The target is a bacterial TfoX N-terminal domain-containing protein.

Target sequence: MAPKHDGFRDFVLDQLNGLPGLTHRAMFGGYGLYCGRVFFGIIHKGRLYFKTNAATAPRYREREMKRFRPNAKQTLNTYYEVPVDVLEDAGELTIWAQQASNL

Starting nanobody, numbered sequentially along the chain: QVQLVESGGGLVQAGGSLRLSCAASGFTYRVWRMEWYRQAPGKEREGERLARINGHGTRYADSVKGRFTISRDNAKNTVYLQMNSLKPEDTAVYYCNVFSLSSSGLSADYWGQGTQVTVSA

Predicted structure:
Amino acid sequence: MAPKHDGFRDFVLDQLNGLPGLTHRAMFGGYGLYCGRVFFGIIHKGRLYFKTNAATAPRYREREMKRFRPNAKQTLNTYYEVPVDVLEDAGELTIWAQQASNL
Amino acid sequence: QVQLVESGGGLVQAGGSLRLSCAASGFTYRVWRMEWYRQAPGKEREGERLARINGHGTRYADSVKGRFTISRDNAKNTVYLQMNSLKPEDTAVYYCNVFSLSSSGLSADYWGQGTQVTVSA
């Protein structure tokens, strides 16, 4: 039988291999991403979300990205889904991750 | 229809070599990553990730670094695992894994059926 693993999490970690200090922790059905002590990202149900502020959120909204909803009753207002074209480009993804981790 | 066909396993003496192949077909998505895993007989542990290859290069588990080499033939959509200096503790079922991601962000993870490698003392 094939081993258990999370292919999407592993893909994200591979794409961010160049981000110093990257760690992850299991969180309510997914993973939280940290750069050092800074929580900046969420992997949940095959999607990646990054923390934003007033300056960075517009570039997510212009791509029509949605905010993270851990369940039907909650929305984390500052976490937006990363667009797939950014996700596929490790260099660009790392830039977005560094920005999210420095807010 | 997605298919992964593993081959190249078998019985080999310690110190010997084997080359495993995993041929992938039927993908409608771009293939992003290919990996090899193994699961030792009688262990309750989850499988050990041995090697991966993607657009950024290769990575290896410490247990096999310097002895195993992963490679890919893009024309054949096939990944290989060259295993040198084999030890009895390398005895396991070896699995290939393919991860793909579509332009819409849909991801999929595919597994072969596994191929047995047995290393005798």

All structures and binding effects described here come from computation, not from experiment.

What does L101I, in the binder's CDR3, do to the starting design?

Result: The variant underperforms in silico, so the starting design remains the reference, the best design so far and the base for each new variant. Binder Leu101 rests against the target's Phe11 and Leu87, while the isoleucine variant cannot be placed reliably. Both side chains are hydrophobic, which suggests that shape matters here.

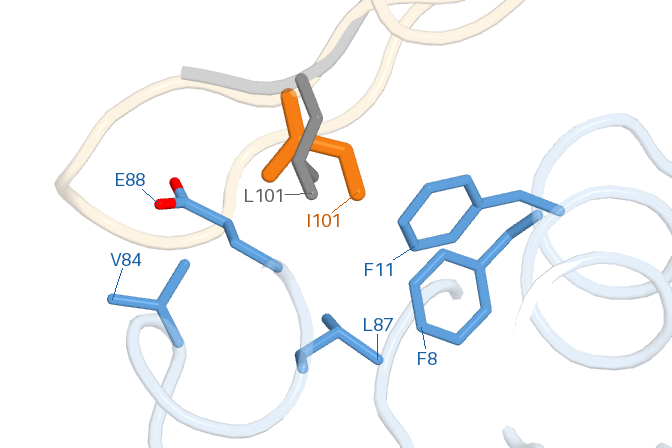
L101I near target Phe11, Val84 and Leu87, with the old side chain in gray, the new one in orange and target residues in blue. These views use one predicted model apiece and draw its polar contacts as dashes; the text counts only contacts that most of the models share.

How does L101H fare at the same position?

Result: It is a poorer predicted binder and is set aside. No dependable binding arrangement emerges, but a polar imidazole ring plausibly suits target Phe11 and Leu87 less well than leucine does.

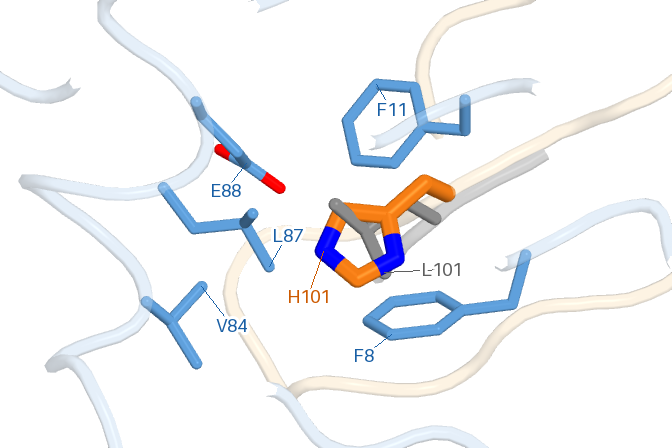
L101H beside target Phe8, Phe11 and Leu87.

What if L101I is paired with S104T, also in CDR3?

Result: The predicted effect is negative, and neither change is kept. Binder Ser104 only grazes target Arg47 and Val84. With threonine there, the complex is uncertain, as it is with L101I alone.

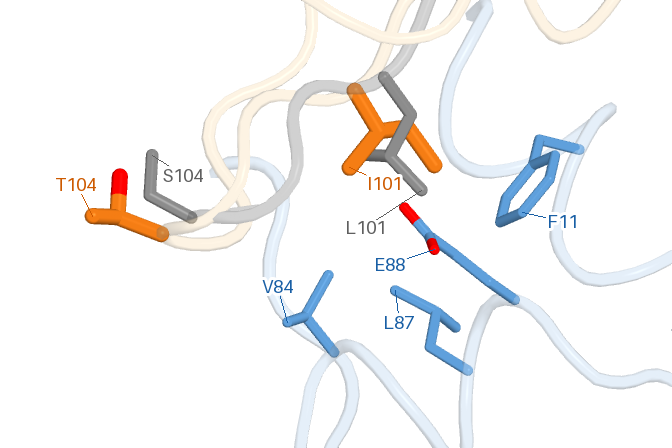
L101I and S104T with target Phe11, Val84, Leu87 and Glu88.

What happens when CDR3 takes N97H, S102G and D109N together?

Result: This variant outperforms the starting design in silico and becomes the reference. Binder His97 keeps the hydrogen bond that asparagine makes to His5, in the target's N-terminal loop, and adds packing against it. Asn109 still lies against that histidine but loses aspartate's hydrogen bond, while Gly102 retains only a faint contact with target Val84. In CDR1, Arg33 gains packing against target Asp10 and a salt bridge to Asp14. This comparison cannot divide the credit among the changes.

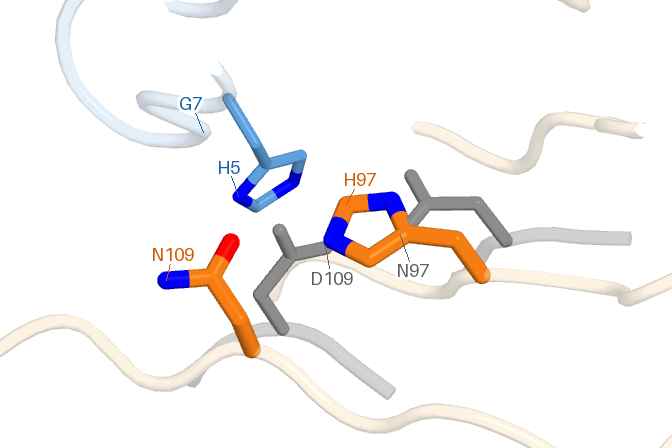
N97H and D109N near target His5 and Gly7.

What is the effect of R52G, in CDR2?

Result: Predicted binding suffers, a negative effect that leaves the reference in place. Glycine gives up Arg52's salt bridge to target Asp14. Binder Asn54 also loses its hydrogen bond to Asp14, and His97 its packing against target His5. New salt bridges, from binder Arg30 to target Glu88 and binder Arg49 to Asp14, do not make up the difference. Removing the side chain entirely may loosen CDR2.

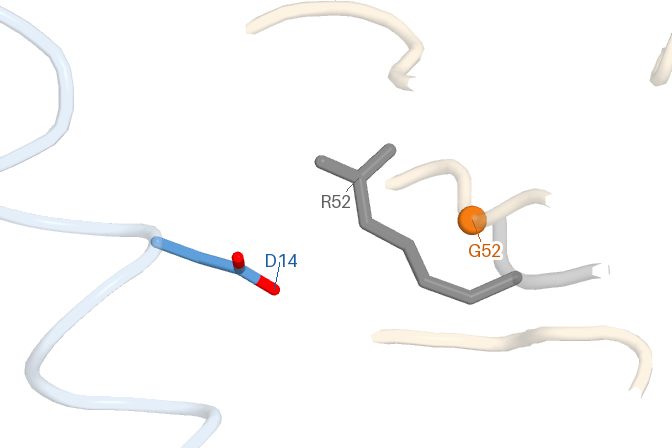
R52G next to target Asp14.

How does the framework change R49W compare with the reference?

Result: It gives a better predicted binder and is carried forward. Binder Arg49 forms a salt bridge with target Asp10 but also sits near the positive charge of target Arg9. Tryptophan has no stable contact with the target. Relief from charge repulsion may therefore outweigh the lost salt bridge.

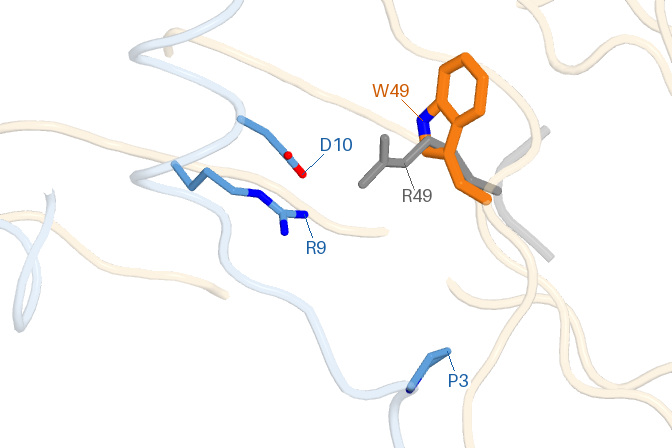
R49W with target Pro3, Arg9 and Asp10.

What do H97D and L106T do together in CDR3?

Result: The variant underperforms badly in silico and is dropped. In the reference, binder His97 both hydrogen-bonds to and presses against target His5, whereas Leu106 merely skims target Arg47. Losing the histidine ring is the likelier cause, although the changes are not separated and the variant has no trustworthy modelled position.

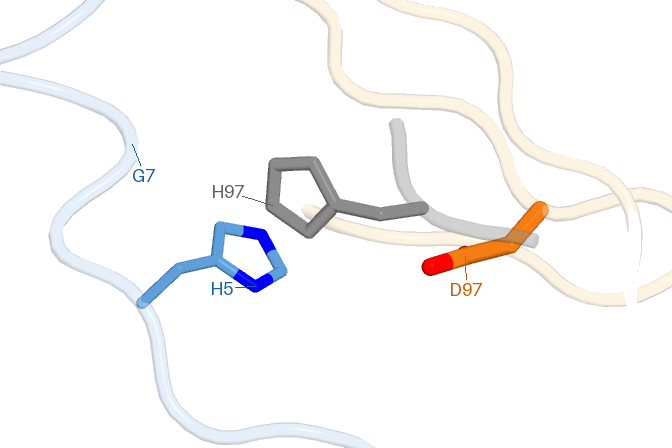
H97D near target His5 and Gly7.

What about N109I, in CDR3?

Result: The predicted effect is strongly negative, so Asn109 stays. This binder residue only brushes target His5, Gly7 and Phe8, and the isoleucine variant cannot be placed with confidence. Such light contacts do not explain the size of the loss. A branched, nonpolar side chain might disturb the loop's shape.

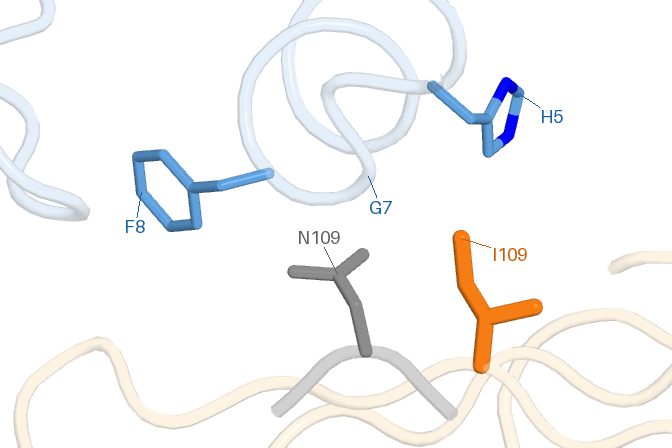
N109I beside target His5, Gly7 and Phe8.

What if H97N and N109D restore the starting residues at these CDR3 positions?

Result: This is a far poorer predicted binder, and the reference holds. The pair removes the ring that lies against target His5 and puts a negative charge back nearby. The modelled complex is too uncertain to show what either new side chain does.

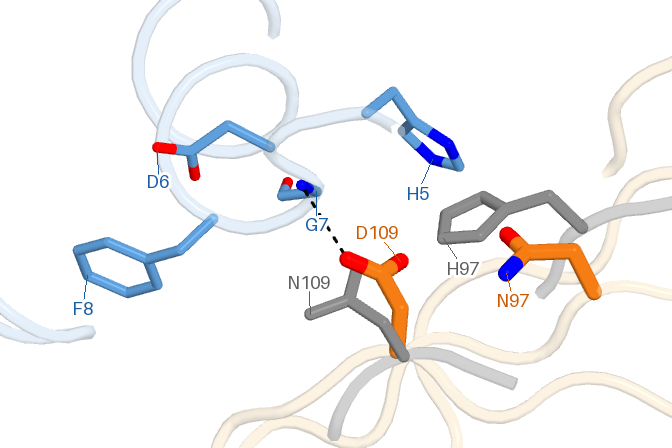
H97N and N109D with target His5, Asp6, Gly7 and Phe8.

How does the CDR3 combination F99L, S104Q and L106D perform?

Result: It underperforms by a wide margin in silico and is not kept. Binder Phe99 covers Gly7, Phe8 and Phe11 on a target helix, while Ser104 and Leu106 just reach target Arg47. Lost aromatic packing is a reasonable suspect, but simultaneous changes and an unreliable structure leave the cause open.

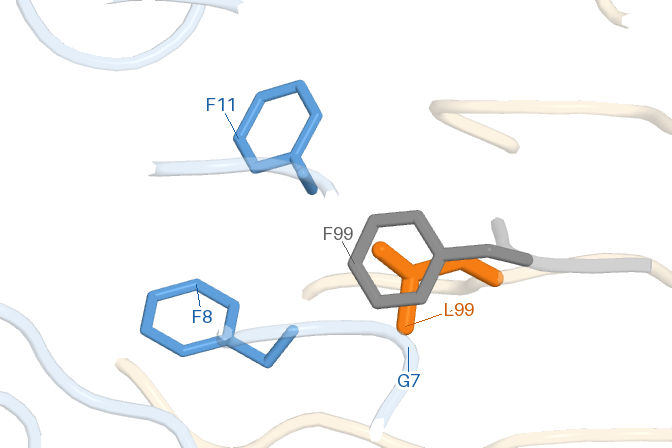
F99L against target Gly7, Phe8 and Phe11.

What does H97N do on its own?

Result: Its predicted effect is large and negative, so the binder keeps His97. The variant finds no convincing placement on the target. Asparagine can hydrogen-bond to target His5, as it does in the starting design, so histidine's advantage probably lies in the added packing of its ring.

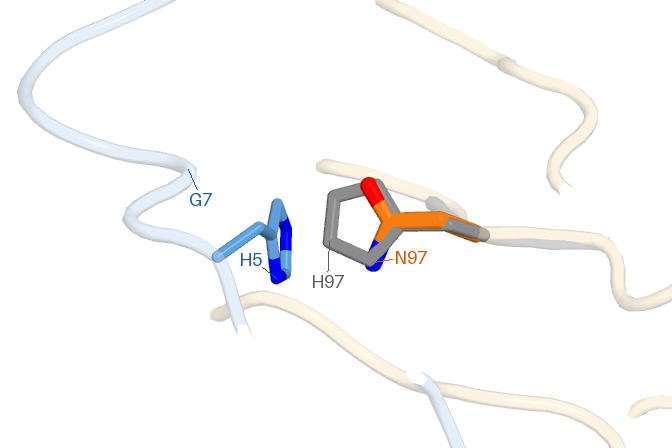
H97N laid onto the earlier design's pose, near target His5 and Gly7.

How does R52V fare in CDR2?

Result: It outperforms the reference in silico and replaces it. Valine loses the salt bridge to target Asp14 and makes no lasting target contact itself. Other CDR2 residues take over: His56 lies against Asp14 and hydrogen-bonds to its backbone, and Arg59 forms a salt bridge with it. Unlike glycine, valine may support a loop shape that brings these neighbours into play, though R52G was tried without Trp49 present.

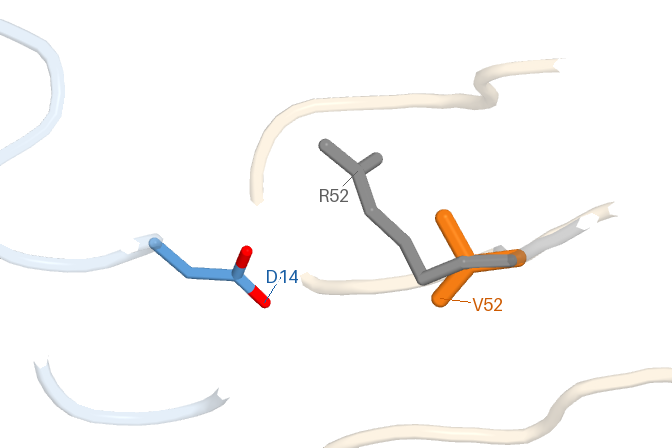
R52V next to target Asp14.

What happens with F99L alone?

Result: The variant is a much poorer predicted binder, and Phe99 is retained. Leucine still meets target Gly7 and Phe11 but no longer Phe8. Binder Leu101 also loses its packing against Phe11, and His56 its hydrogen bond to the target's Asp14 backbone. Binder Trp32 picks up contacts with target Phe8 and Glu88, and Leu106 with target Arg47, without compensating. The broad phenyl ring seems to span this helix face in a way that leucine cannot.

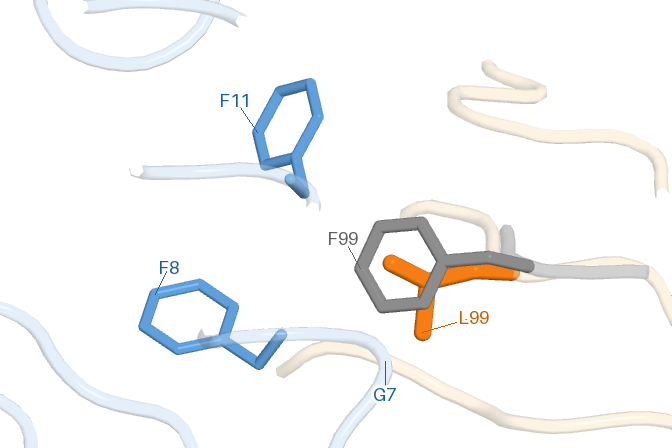
F99L with target Gly7, Phe8 and Phe11.

What comes of combining L101K with N109D in CDR3?

Result: The pair has a strongly negative predicted effect and is discarded. Binder Leu101 now lies against target Phe11 and Val84. Lysine in its place runs along Phe8, Phe11 and Leu87 and forms a salt bridge with Glu88. Binder Asp109 gains a hydrogen bond to the backbone of target Gly7. These contacts look favorable and do not explain the loss. One possibility is that partly burying the new charges costs more than their interactions return.

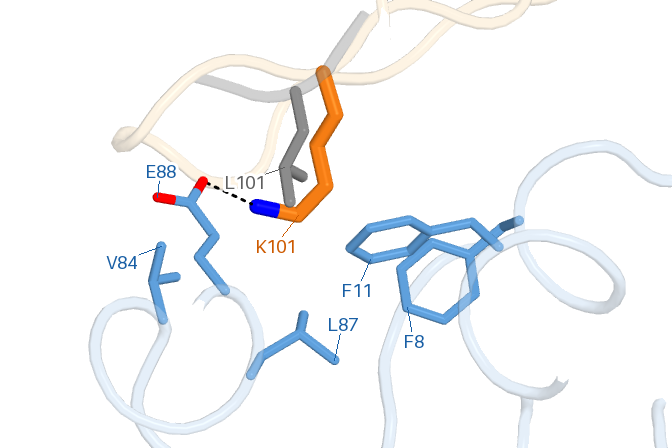
L101K among target Phe8, Phe11, Val84, Leu87 and Glu88.

How do F99V, S107Y and N109D act together in CDR3?

Result: In silico the variant underperforms severely, leaving the reference unchanged. Valine is much smaller than the phenylalanine that covers the target helix. Tyrosine adds bulk where binder Ser107 lightly meets target Phe8 and Gly46, and aspartate adds charge near target Gly7. Any of these could contribute, and there is no reliable structure to distinguish them.

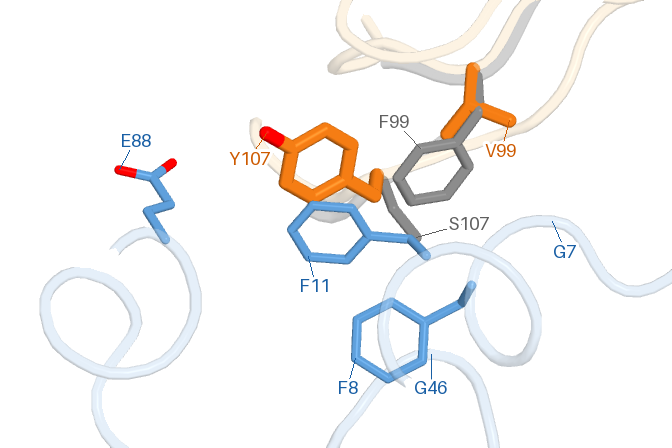
F99V and S107Y laid onto the earlier design's pose, near target Gly7, Phe8, Phe11 and Gly46.

What does N54S do in CDR2?

Result: The predicted effect is about neutral, and the reference stays as it is. Binder Asn54 hydrogen-bonds to target Asp14, which the shorter serine scarcely reaches. That bond appears dispensable, perhaps because binder His56 and Arg59 also engage Asp14.

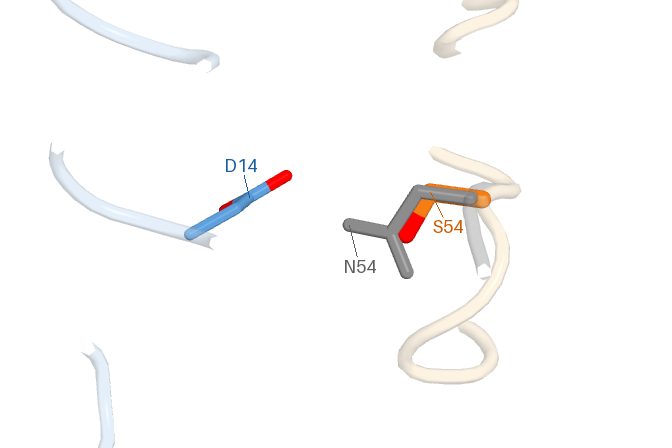
N54S beside target Asp14.

What if N54S is joined by S100T, in CDR3?

Result: The variant is a better predicted binder, and both changes are kept. Binder Ser54 again gives up the hydrogen bond to target Asp14, and neither serine nor threonine at position 100 contacts the target consistently. Since N54S alone is neutral, the gain points to S100T, by itself or in combination. The contacts do not explain it, though threonine might steady the loop between binder Phe99 and Leu101.

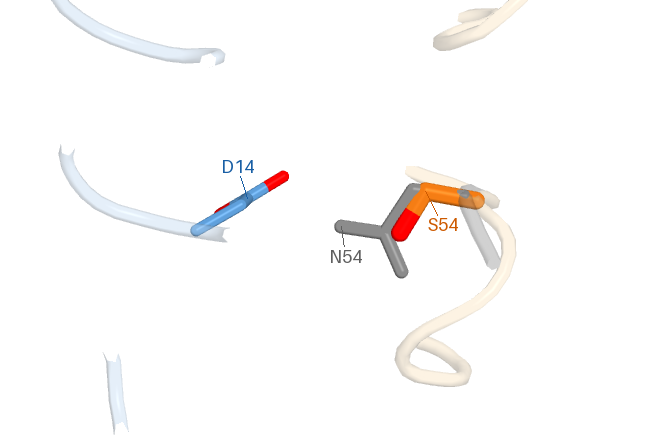
N54S shown with target Asp14.

This variant is the best overall and a far better predicted binder than the starting design, with a confidently modelled interface. It carries R49W, R52V, N54S, N97H, S100T, S102G and D109N.

Final sequence: QVQLVESGGGLVQAGGSLRLSCAASGFTYRVWRMEWYRQAPGKEREGEWLAVISGHGTRYADSVKGRFTISRDNAKNTVYLQMNSLKPEDTAVYYCHVFTLGSSGLSANYWGQGTQVTVSA

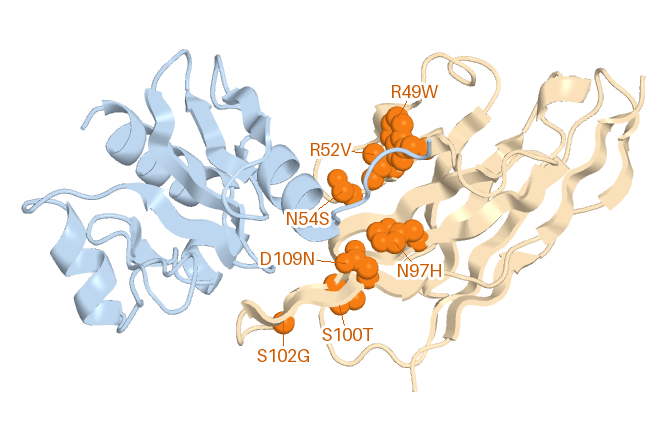
The whole final complex, with the target in pale blue, the binder in pale orange and side chains that differ from the start as orange spheres.

What does this target want from a binder?

The predictions favor well-fitted hydrophobic side chains on the helical surface around target Phe11. Binder position 99 does best with phenylalanine, which spans target Gly7, Phe8 and Phe11. Position 101 does best with leucine, which meets Phe11, Val84 and Leu87. Binder Trp32 adds packing against Phe11 and Glu88. At target His5, the preference is for a ring that can also hydrogen-bond, supplied by binder His97, with framework Tyr37 and Trp111 packing there too.

The acidic patch of target Asp10 and Asp14 is met by positive and polar side chains. Binder Arg33 forms salt bridges with both, Arg59 pairs with Asp14, and His56 rests on Asp14 while hydrogen-bonding to target Gln15. These roles, like those of Trp32, Tyr37 and Trp111, rest on modelled contacts alone, since no variant changes them. Not every salt bridge is worth keeping: the predictions prefer tryptophan at binder position 49, where arginine sits near target Arg9, and valine at 52.

The computed outcomes argue against leucine at binder position 99, isoleucine or histidine at 101, asparagine at 97, glycine at 52 and isoleucine at 109. New charges in CDR3 also warrant caution, although they appear only alongside other changes.